Nanobody edits against a Rieske 2Fe-2S domain-containing protein

The site on this Rieske 2Fe-2S domain-containing protein from Betaproteobacteria posed a mixed chemical problem: acidic side chains lay beside nonpolar ones and exposed backbone, across strands, loops and a helix. A binder had to cover the nonpolar surface without leaving charges stranded. All structures and outcomes here were computed, and none was confirmed by experiment.

Target sequence: MPWKKVCSLNDLEKDQIAEFDVQGVLVAVVRGENQPVVIPPMCPHLEEPLCEGVCDGRTLTCHKHLWQWDLETGNPMGLAQKPLKRYDSKVEGDTLFALIDQEILYDYE

Starting nanobody (VHH): EVQLVESGGGVVQPGGSLRLSCVASRIPVSKSSMAWYRQTPGNQRDWLATITRGGTLDYADSVKGRFTVSRDNAKNTVYLQMNSLRPEDTALYYCRDLLRQYWGQGTLVTVSS

Modelled complex:
Amino acid sequence: MPWKKVCSLNDLEKDQIAEFDVQGVLVAVVRGENQPVVIPPMCPHLEEPLCEGVCDGRTLTCHKHLWQWDLETGNPMGLAQKPLKRYDSKVEGDTLFALIDQEILYDYE
Amino acid sequence: EVQLVESGGGVVQPGGSLRLSCVASRIPVSKSSMAWYRQTPGNQRDWLATITRGGTLDYADSVKGRFTVSRDNAKNTVYLQMNSLRPEDTALYYCRDLLRQYWGQGTLVTVSS
Repeated sequence: MPWKKVCSLNDLEKDQIAEFDVQGVLVAVVRGENQPVVIPPMCPHLEEPLCEGVCDGRTLTCHKHLWQWDLETGNPMGLAQKPLKRYDSKVEGDTLFALIDQEILYDYE
Repeated sequence: EVQLVESGGGVVQPGGSLRLSCVASRIPVSKSSMAWYRQTPGNQRDWLATITRGGTLDYADSVKGRFTVSRDNAKNTVYLQMNSLRPEDTALYYCRDLLRQYWGQGTLVTVSS
């Protein structure tokens, strides 16, 4: 079972979107108003880094074309037409883990 | 298109040190998450170390404490400082842009007496 350490919760501020490496797999972590969410670092829409976007507690907004997602569910909001894919994650103590079997990639048509 | 060029490889005795360089073009390393890998004949590339765009460092257990990744934004270069080298560190070393999946061409490190 490939649960892997992503970061310490002490490395995250509220609404921060930060990139972390998990043994050569790059992920973004978003700490909103609830538990941190672990996501692929690229926007589902186009090859843009989500870490340049904005989180406002519950909603993640991509900087480039302002697609939005609900962090808790991954559901698209507003203009977004694709869901936000997420890695399963858990917190044990102060440590955030993610279930990373394969790197999640989007298909850009 | 991002281009990555590794250099600094060579022959060194066990216990020695080398510093590898990865010069990037068309992308600033200050805004990039960059990693080092190595490959021995007949094997897949093994991840060694990462420096994220936010400055977070991550290392494989096999090199932790011996290798250090860093970057120099003014020279648009990522470094791998390798200390306490062992014969099993002999490999072709690559740098990689983790976000966009670009690879360099590699630089050879040989550790032998």

Numbering ran sequentially along each chain, not by an antibody scheme. Each round edited the running best, initially the starting nanobody, and was compared with it. All edited residues belonged to the binder.

Round 1. With Ser32Arg, Thr56Ser, Asp58Asn and Leu98Ile together, predicted affinity decreased sharply, and no reliable pose remained. Ser32 (CDR1) and Thr56 (CDR2) had made no consistent contact. Asp58 (CDR2) had hydrogen-bonded to the backbone of target Gln23, while Leu98 (CDR3) had rested on target Gly24 and Leu26. No single edit could be blamed, and all were dropped.

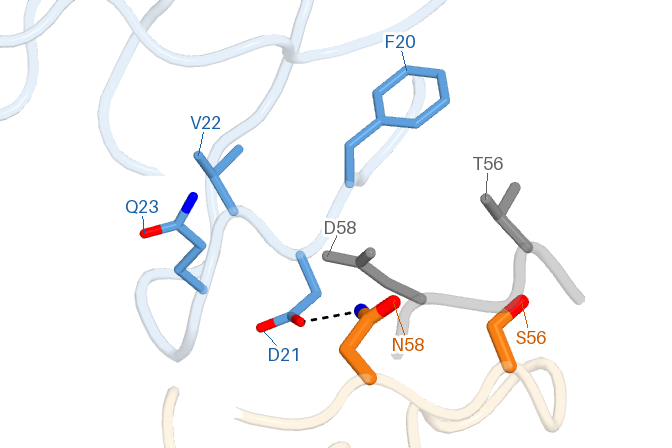
Asp58Asn and Thr56Ser near target Asp21 and Gln23, with old side chains gray, new ones orange and target residues blue. Here and below, any dashes link polar atoms that lie close in one sampled model; a bond that most other predictions lack is treated as absent in the text.

Round 2. Leu99Asp and Arg100His, both in CDR3, brought a large decrease in predicted affinity and were discarded. Leu99 had covered target Leu26, Pro41, Met42 and Pro49, whereas Arg100 had only grazed Met42, Glu47 and Pro49. Burying a carboxylate in that nonpolar patch plausibly cost the variant its pose, although neither edit was isolated.

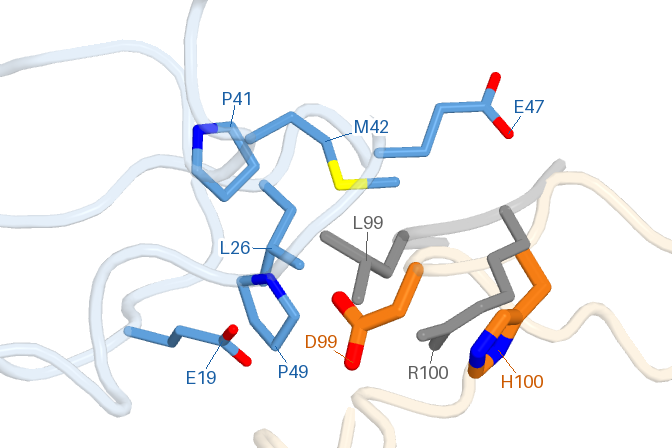
Leu99Asp and Arg100His overlaid on the earlier pose, near target Leu26, Met42 and Glu47.

Round 3. Arg100Asn alone decreased predicted affinity and was not kept. The shorter, neutral side chain still brushed target Met42, but no longer Glu47 or Pro49. Binder Arg96 gained a hydrogen bond to the target's Gly24 backbone, but Arg53 lost its packing on Glu19 and Cys51, and Leu99 left Pro49. Even a peripheral arginine thus seemed to help seat the binder.

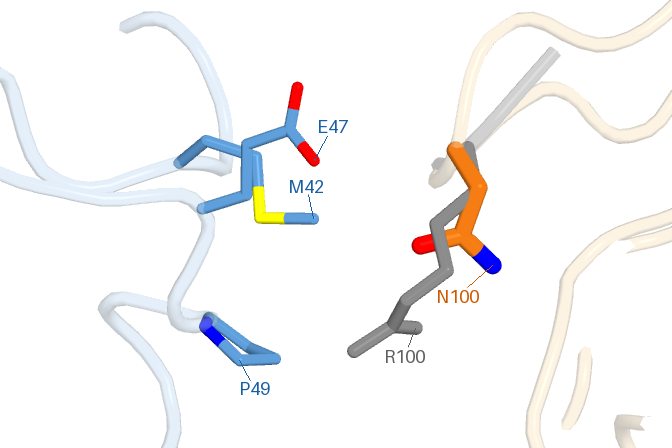
Arg100Asn beside target Met42, Glu47 and Pro49.

Round 4. Ser33Tyr, Thr50Ser, Arg53Ser and Asp58Glu sharply decreased predicted affinity and were rejected. Ser33 (CDR1) had touched target Leu26; in CDR2, Thr50 had hydrogen-bonded to Asp21, and Arg53 had formed salt bridges with Glu19 and Glu52. Added bulk at 33 or lost charge at 53 might explain why no credible complex emerged.

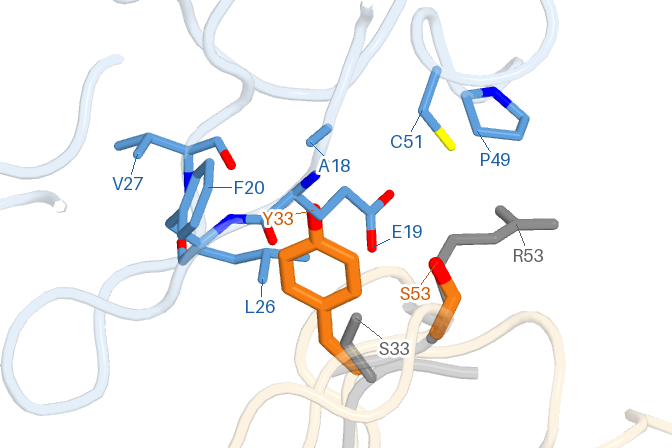
Ser33Tyr and Arg53Ser overlaid on the earlier pose, near target Glu19, Leu26 and Cys51.

Round 5. Leu98Arg by itself caused a steep decrease in predicted affinity, so leucine stayed. No dependable pose replaced the packing on target Gly24 and Leu26. Despite the acids nearby, this spot apparently could not accommodate a long, charged side chain.

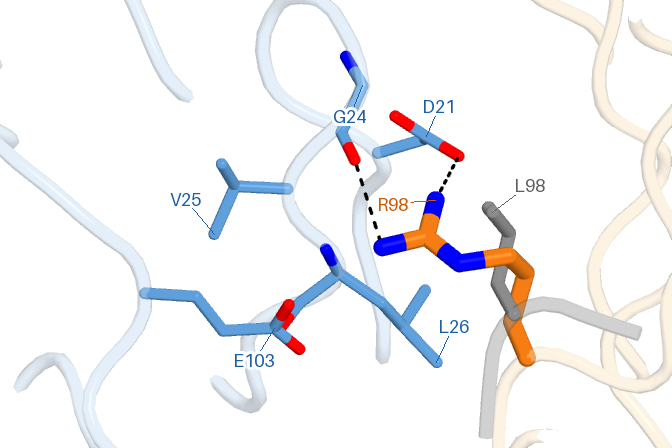
Leu98Arg near target Asp21, Gly24, Leu26 and Glu103.

Round 6. Under Thr50Trp and Arg53Lys, predicted affinity decreased greatly, and the running best stood. The binder's placement became uncertain. Tryptophan replaced the small hydroxyl group that had bonded to target Asp21, and lysine kept the charge but not arginine's broad hydrogen-bonding head. Either could have been responsible.

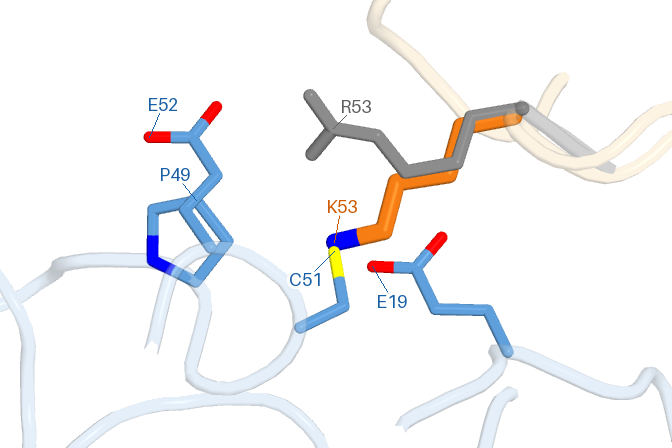
Arg53Lys overlaid on the earlier pose, near target Glu19, Cys51 and Glu52.

Round 7. Arg53Tyr, Leu98Asn, Leu99Phe and Arg100Asp together produced a large decrease in predicted affinity and were set aside. They removed the cation facing target Glu19 and Glu52, altered both leucines over Leu26 and put an acid near Glu47. With no trustworthy pose, these effects could not be separated.

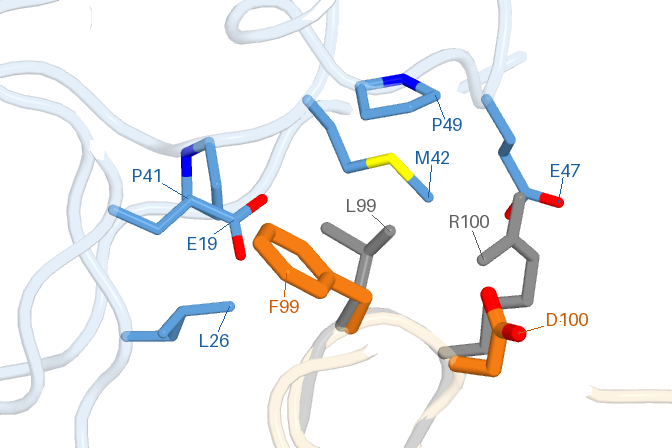
Leu99Phe and Arg100Asp overlaid on the earlier pose, near target Leu26, Met42 and Glu47.

Round 8. Thr52Lys with Arg100Asp also decreased predicted affinity steeply, and neither was retained. Thr52 (CDR2) had only skimmed target Asp21. Lysine there might have crowded the interface, or Asp100 might have repelled target Glu47, but the model gave no firm pose to distinguish these possibilities.

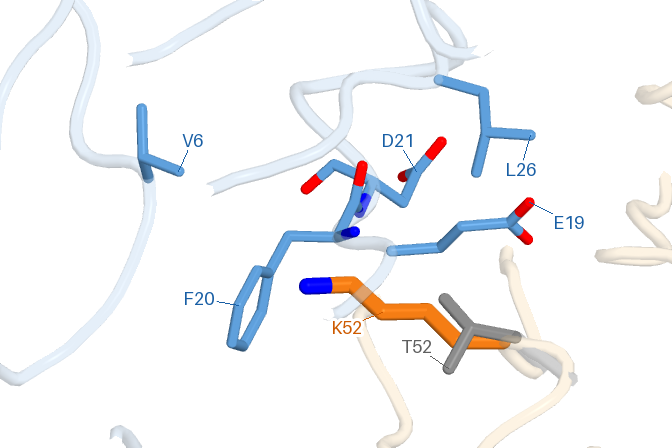
Thr52Lys overlaid on the earlier pose, near target Glu19, Phe20 and Asp21.

Round 9. Asp58Asn alone increased predicted affinity and became the running best. Asp58 had bonded to the target's Gln23 backbone but sat close to the like charge of Asp21; Asn58 hydrogen-bonded to Asp21 instead. Turning repulsion into a bond probably outweighed Arg53's lost packing on target Glu19 and Cys51. The decrease in round 1 therefore likely involved the accompanying edits.

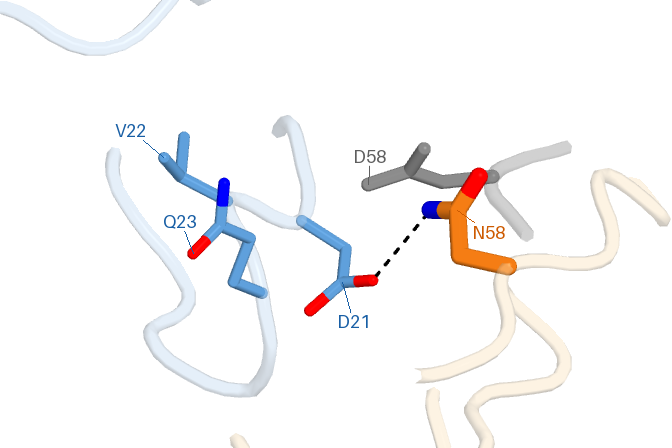
Asp58Asn beside target Asp21, Val22 and Gln23.

Round 10. After Arg53Val, predicted affinity decreased sharply, and arginine was kept. Arg53 had formed a salt bridge with target Glu19, and without it no convincing pose was found. Valine presumably lacked both the reach and the polarity for this acidic edge.

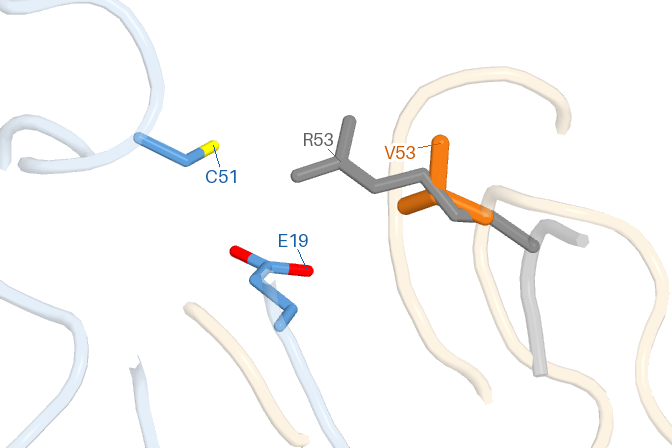
Arg53Val near target Glu19 and Cys51.

Round 11. Leu99Ile led to a large decrease in predicted affinity and was rejected. Isoleucine still met target Leu26 and Met42 but lost Pro41 and Pro49, and a new salt bridge from binder Arg100 to target Glu47 did not compensate. Since the two side chains are isomers, shape seemed to matter here beyond hydrophobicity.

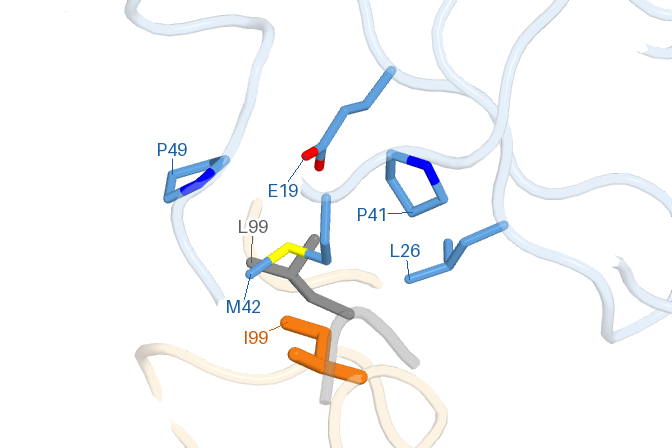
Leu99Ile among target Leu26, Pro41, Met42 and Pro49.

Round 12. Arg53Tyr, Arg96Asn, Leu98Phe and Leu99Ala strongly decreased predicted affinity, leaving the running best unchanged. The edits removed the arginines paired with target Glu19 and Glu103, enlarged the residue over Gly24 and shrank the one covering the nonpolar patch. Any of these might have left the pose unresolved.

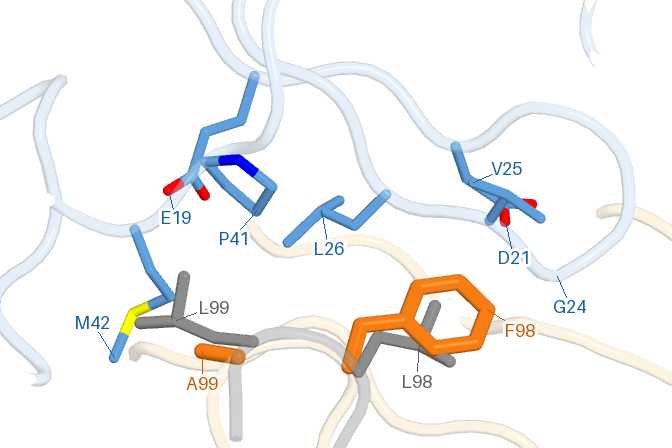
Leu99Ala and Leu98Phe overlaid on the earlier pose, near target Gly24, Leu26 and Met42.

Round 13. With Leu98Gln and Gln101Arg, predicted affinity increased, and both entered the running best. Gln98 stayed against target Leu26 and hydrogen-bonded to Asp21 and the Gly24 backbone. Arg101 (CDR3) kept its predecessor's contact with target Leu105 and took over the Glu103 salt bridge from binder Arg96. Around target Glu19, Ser33 gained a hydrogen bond and Arg53 exchanged its salt bridge for packing; at Asp21, Trp47 gained contact and Asn58 lost its bond. Neither edit could be credited alone.

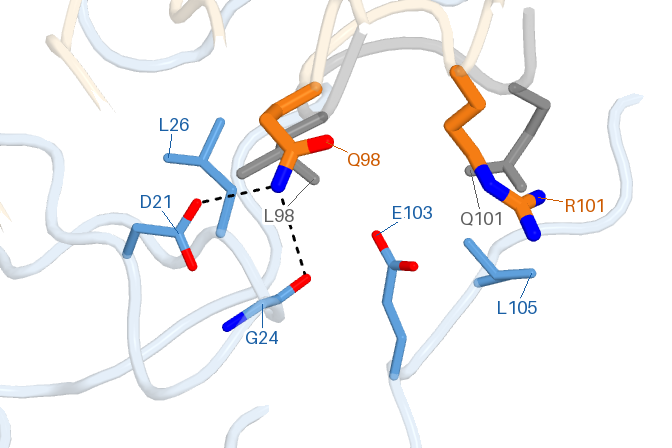
Leu98Gln and Gln101Arg near target Asp21, Gly24, Glu103 and Leu105.

Round 14. Thr52Ile decreased predicted affinity and was not adopted. Thr52 by then lay against target Glu19 and Phe20, and isoleucine extended this contact to Asp21. The Arg53–Glu19 salt bridge and Asn58–Asp21 hydrogen bond returned, but binder Gln98 lost its bond to Asp21. That mixed exchange did not clearly explain the decrease.

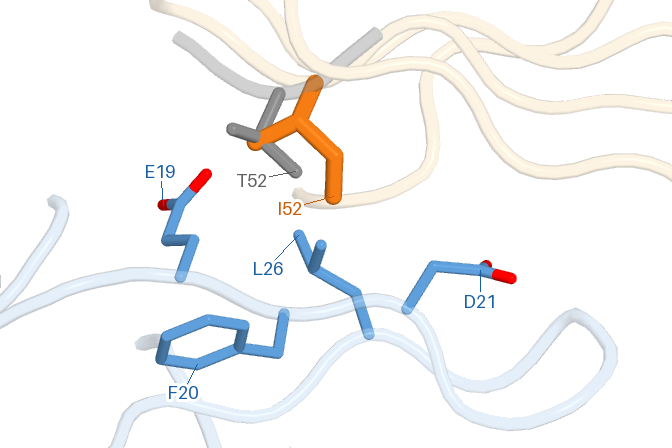
Thr52Ile beside target Glu19, Phe20 and Asp21.

Round 15. Lys31Ser and Ser33Gln, both in CDR1, gave a steep decrease in predicted affinity and were dropped. Lys31 had made no lasting contact, whereas Ser33 had bonded to target Glu19 and touched Leu26. As with tyrosine earlier, a larger residue at 33 accompanied an unreliable pose, suggesting limited room without proving it.

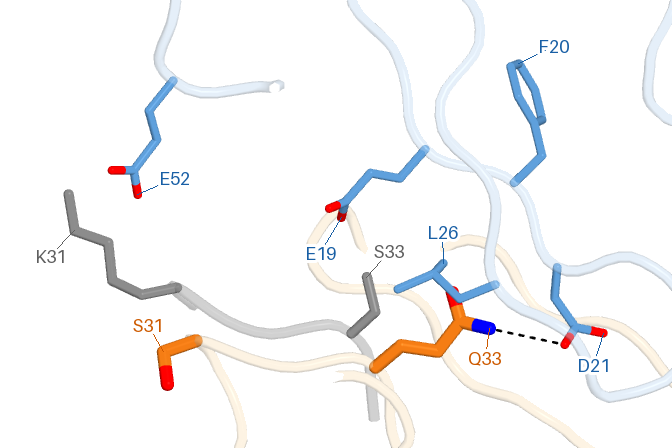
Ser33Gln and Lys31Ser near target Glu19, Asp21 and Leu26.

Round 16. Pro28Ile, Ser33Ala, Thr52Ile and Gln98Leu increased predicted affinity and were carried forward. Position 28 (CDR1) still made no stable contact. Ala33 kept target Leu26 but gave up the Glu19 bond, Ile52 only grazed the target, and Leu98 traded glutamine's contacts for packing on Gly24. The Arg53–Glu19 and Asn58–Asp21 pairings re-formed and Arg100 settled on target Met42, while some packing on Glu19 and Asp21 was lost. No edit was isolated, but the effect of Thr52Ile seemed to depend on its neighbors.

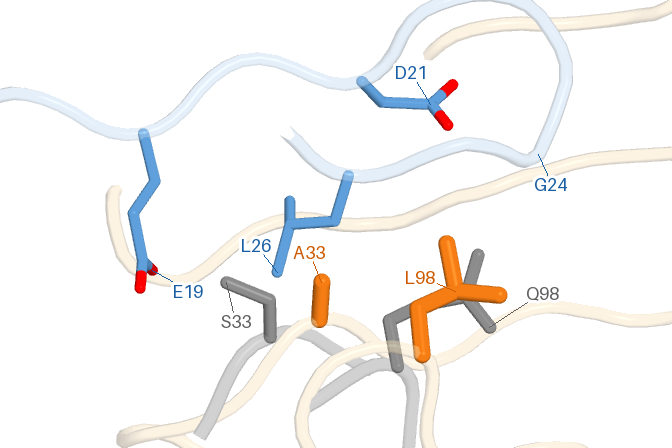
Gln98Leu and Ser33Ala near target Glu19, Asp21, Gly24 and Leu26.

That design was the overall best, with a confidently modelled interface and a large increase in predicted affinity over the start. It carried Pro28Ile, Ser33Ala, Thr52Ile, Asp58Asn and Gln101Arg.

Final sequence: EVQLVESGGGVVQPGGSLRLSCVASRIIVSKSAMAWYRQTPGNQRDWLATIIRGGTLNYADSVKGRFTVSRDNAKNTVYLQMNSLRPEDTALYYCRDLLRRYWGQGTLVTVSS

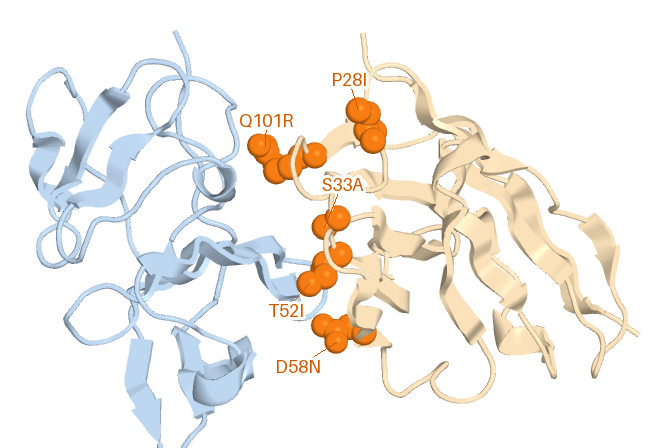
The final complex, with the target pale blue, the binder pale orange and side chains differing from the start as orange spheres.

For this target, the predictions favored a precisely fitted nonpolar contact surrounded by partners for the acids. Binder position 99 was best served by leucine, spanning target Leu26, Pro41, Met42 and Pro49. Leucine or, in one combination, glutamine suited 98 over Gly24, and a small residue suited 33 against Leu26. Framework Tyr37 bonded to the target's Gly24 backbone, and Trp47 lay on Gln23 and Gly24. The acidic surround favored arginine at 53 facing Glu19 and Glu52, and neutral hydrogen-bond donors, Thr50 and Asn58, at Asp21. Arginine also suited 100, by Met42 and Glu47, and less certainly 101, on Leu105. The predictions argued against an acid beside target Asp21, arginine at 98, isoleucine at 99 and replacing Arg53 or Arg100; more tentatively, they also disfavored bulk at 33 or 50.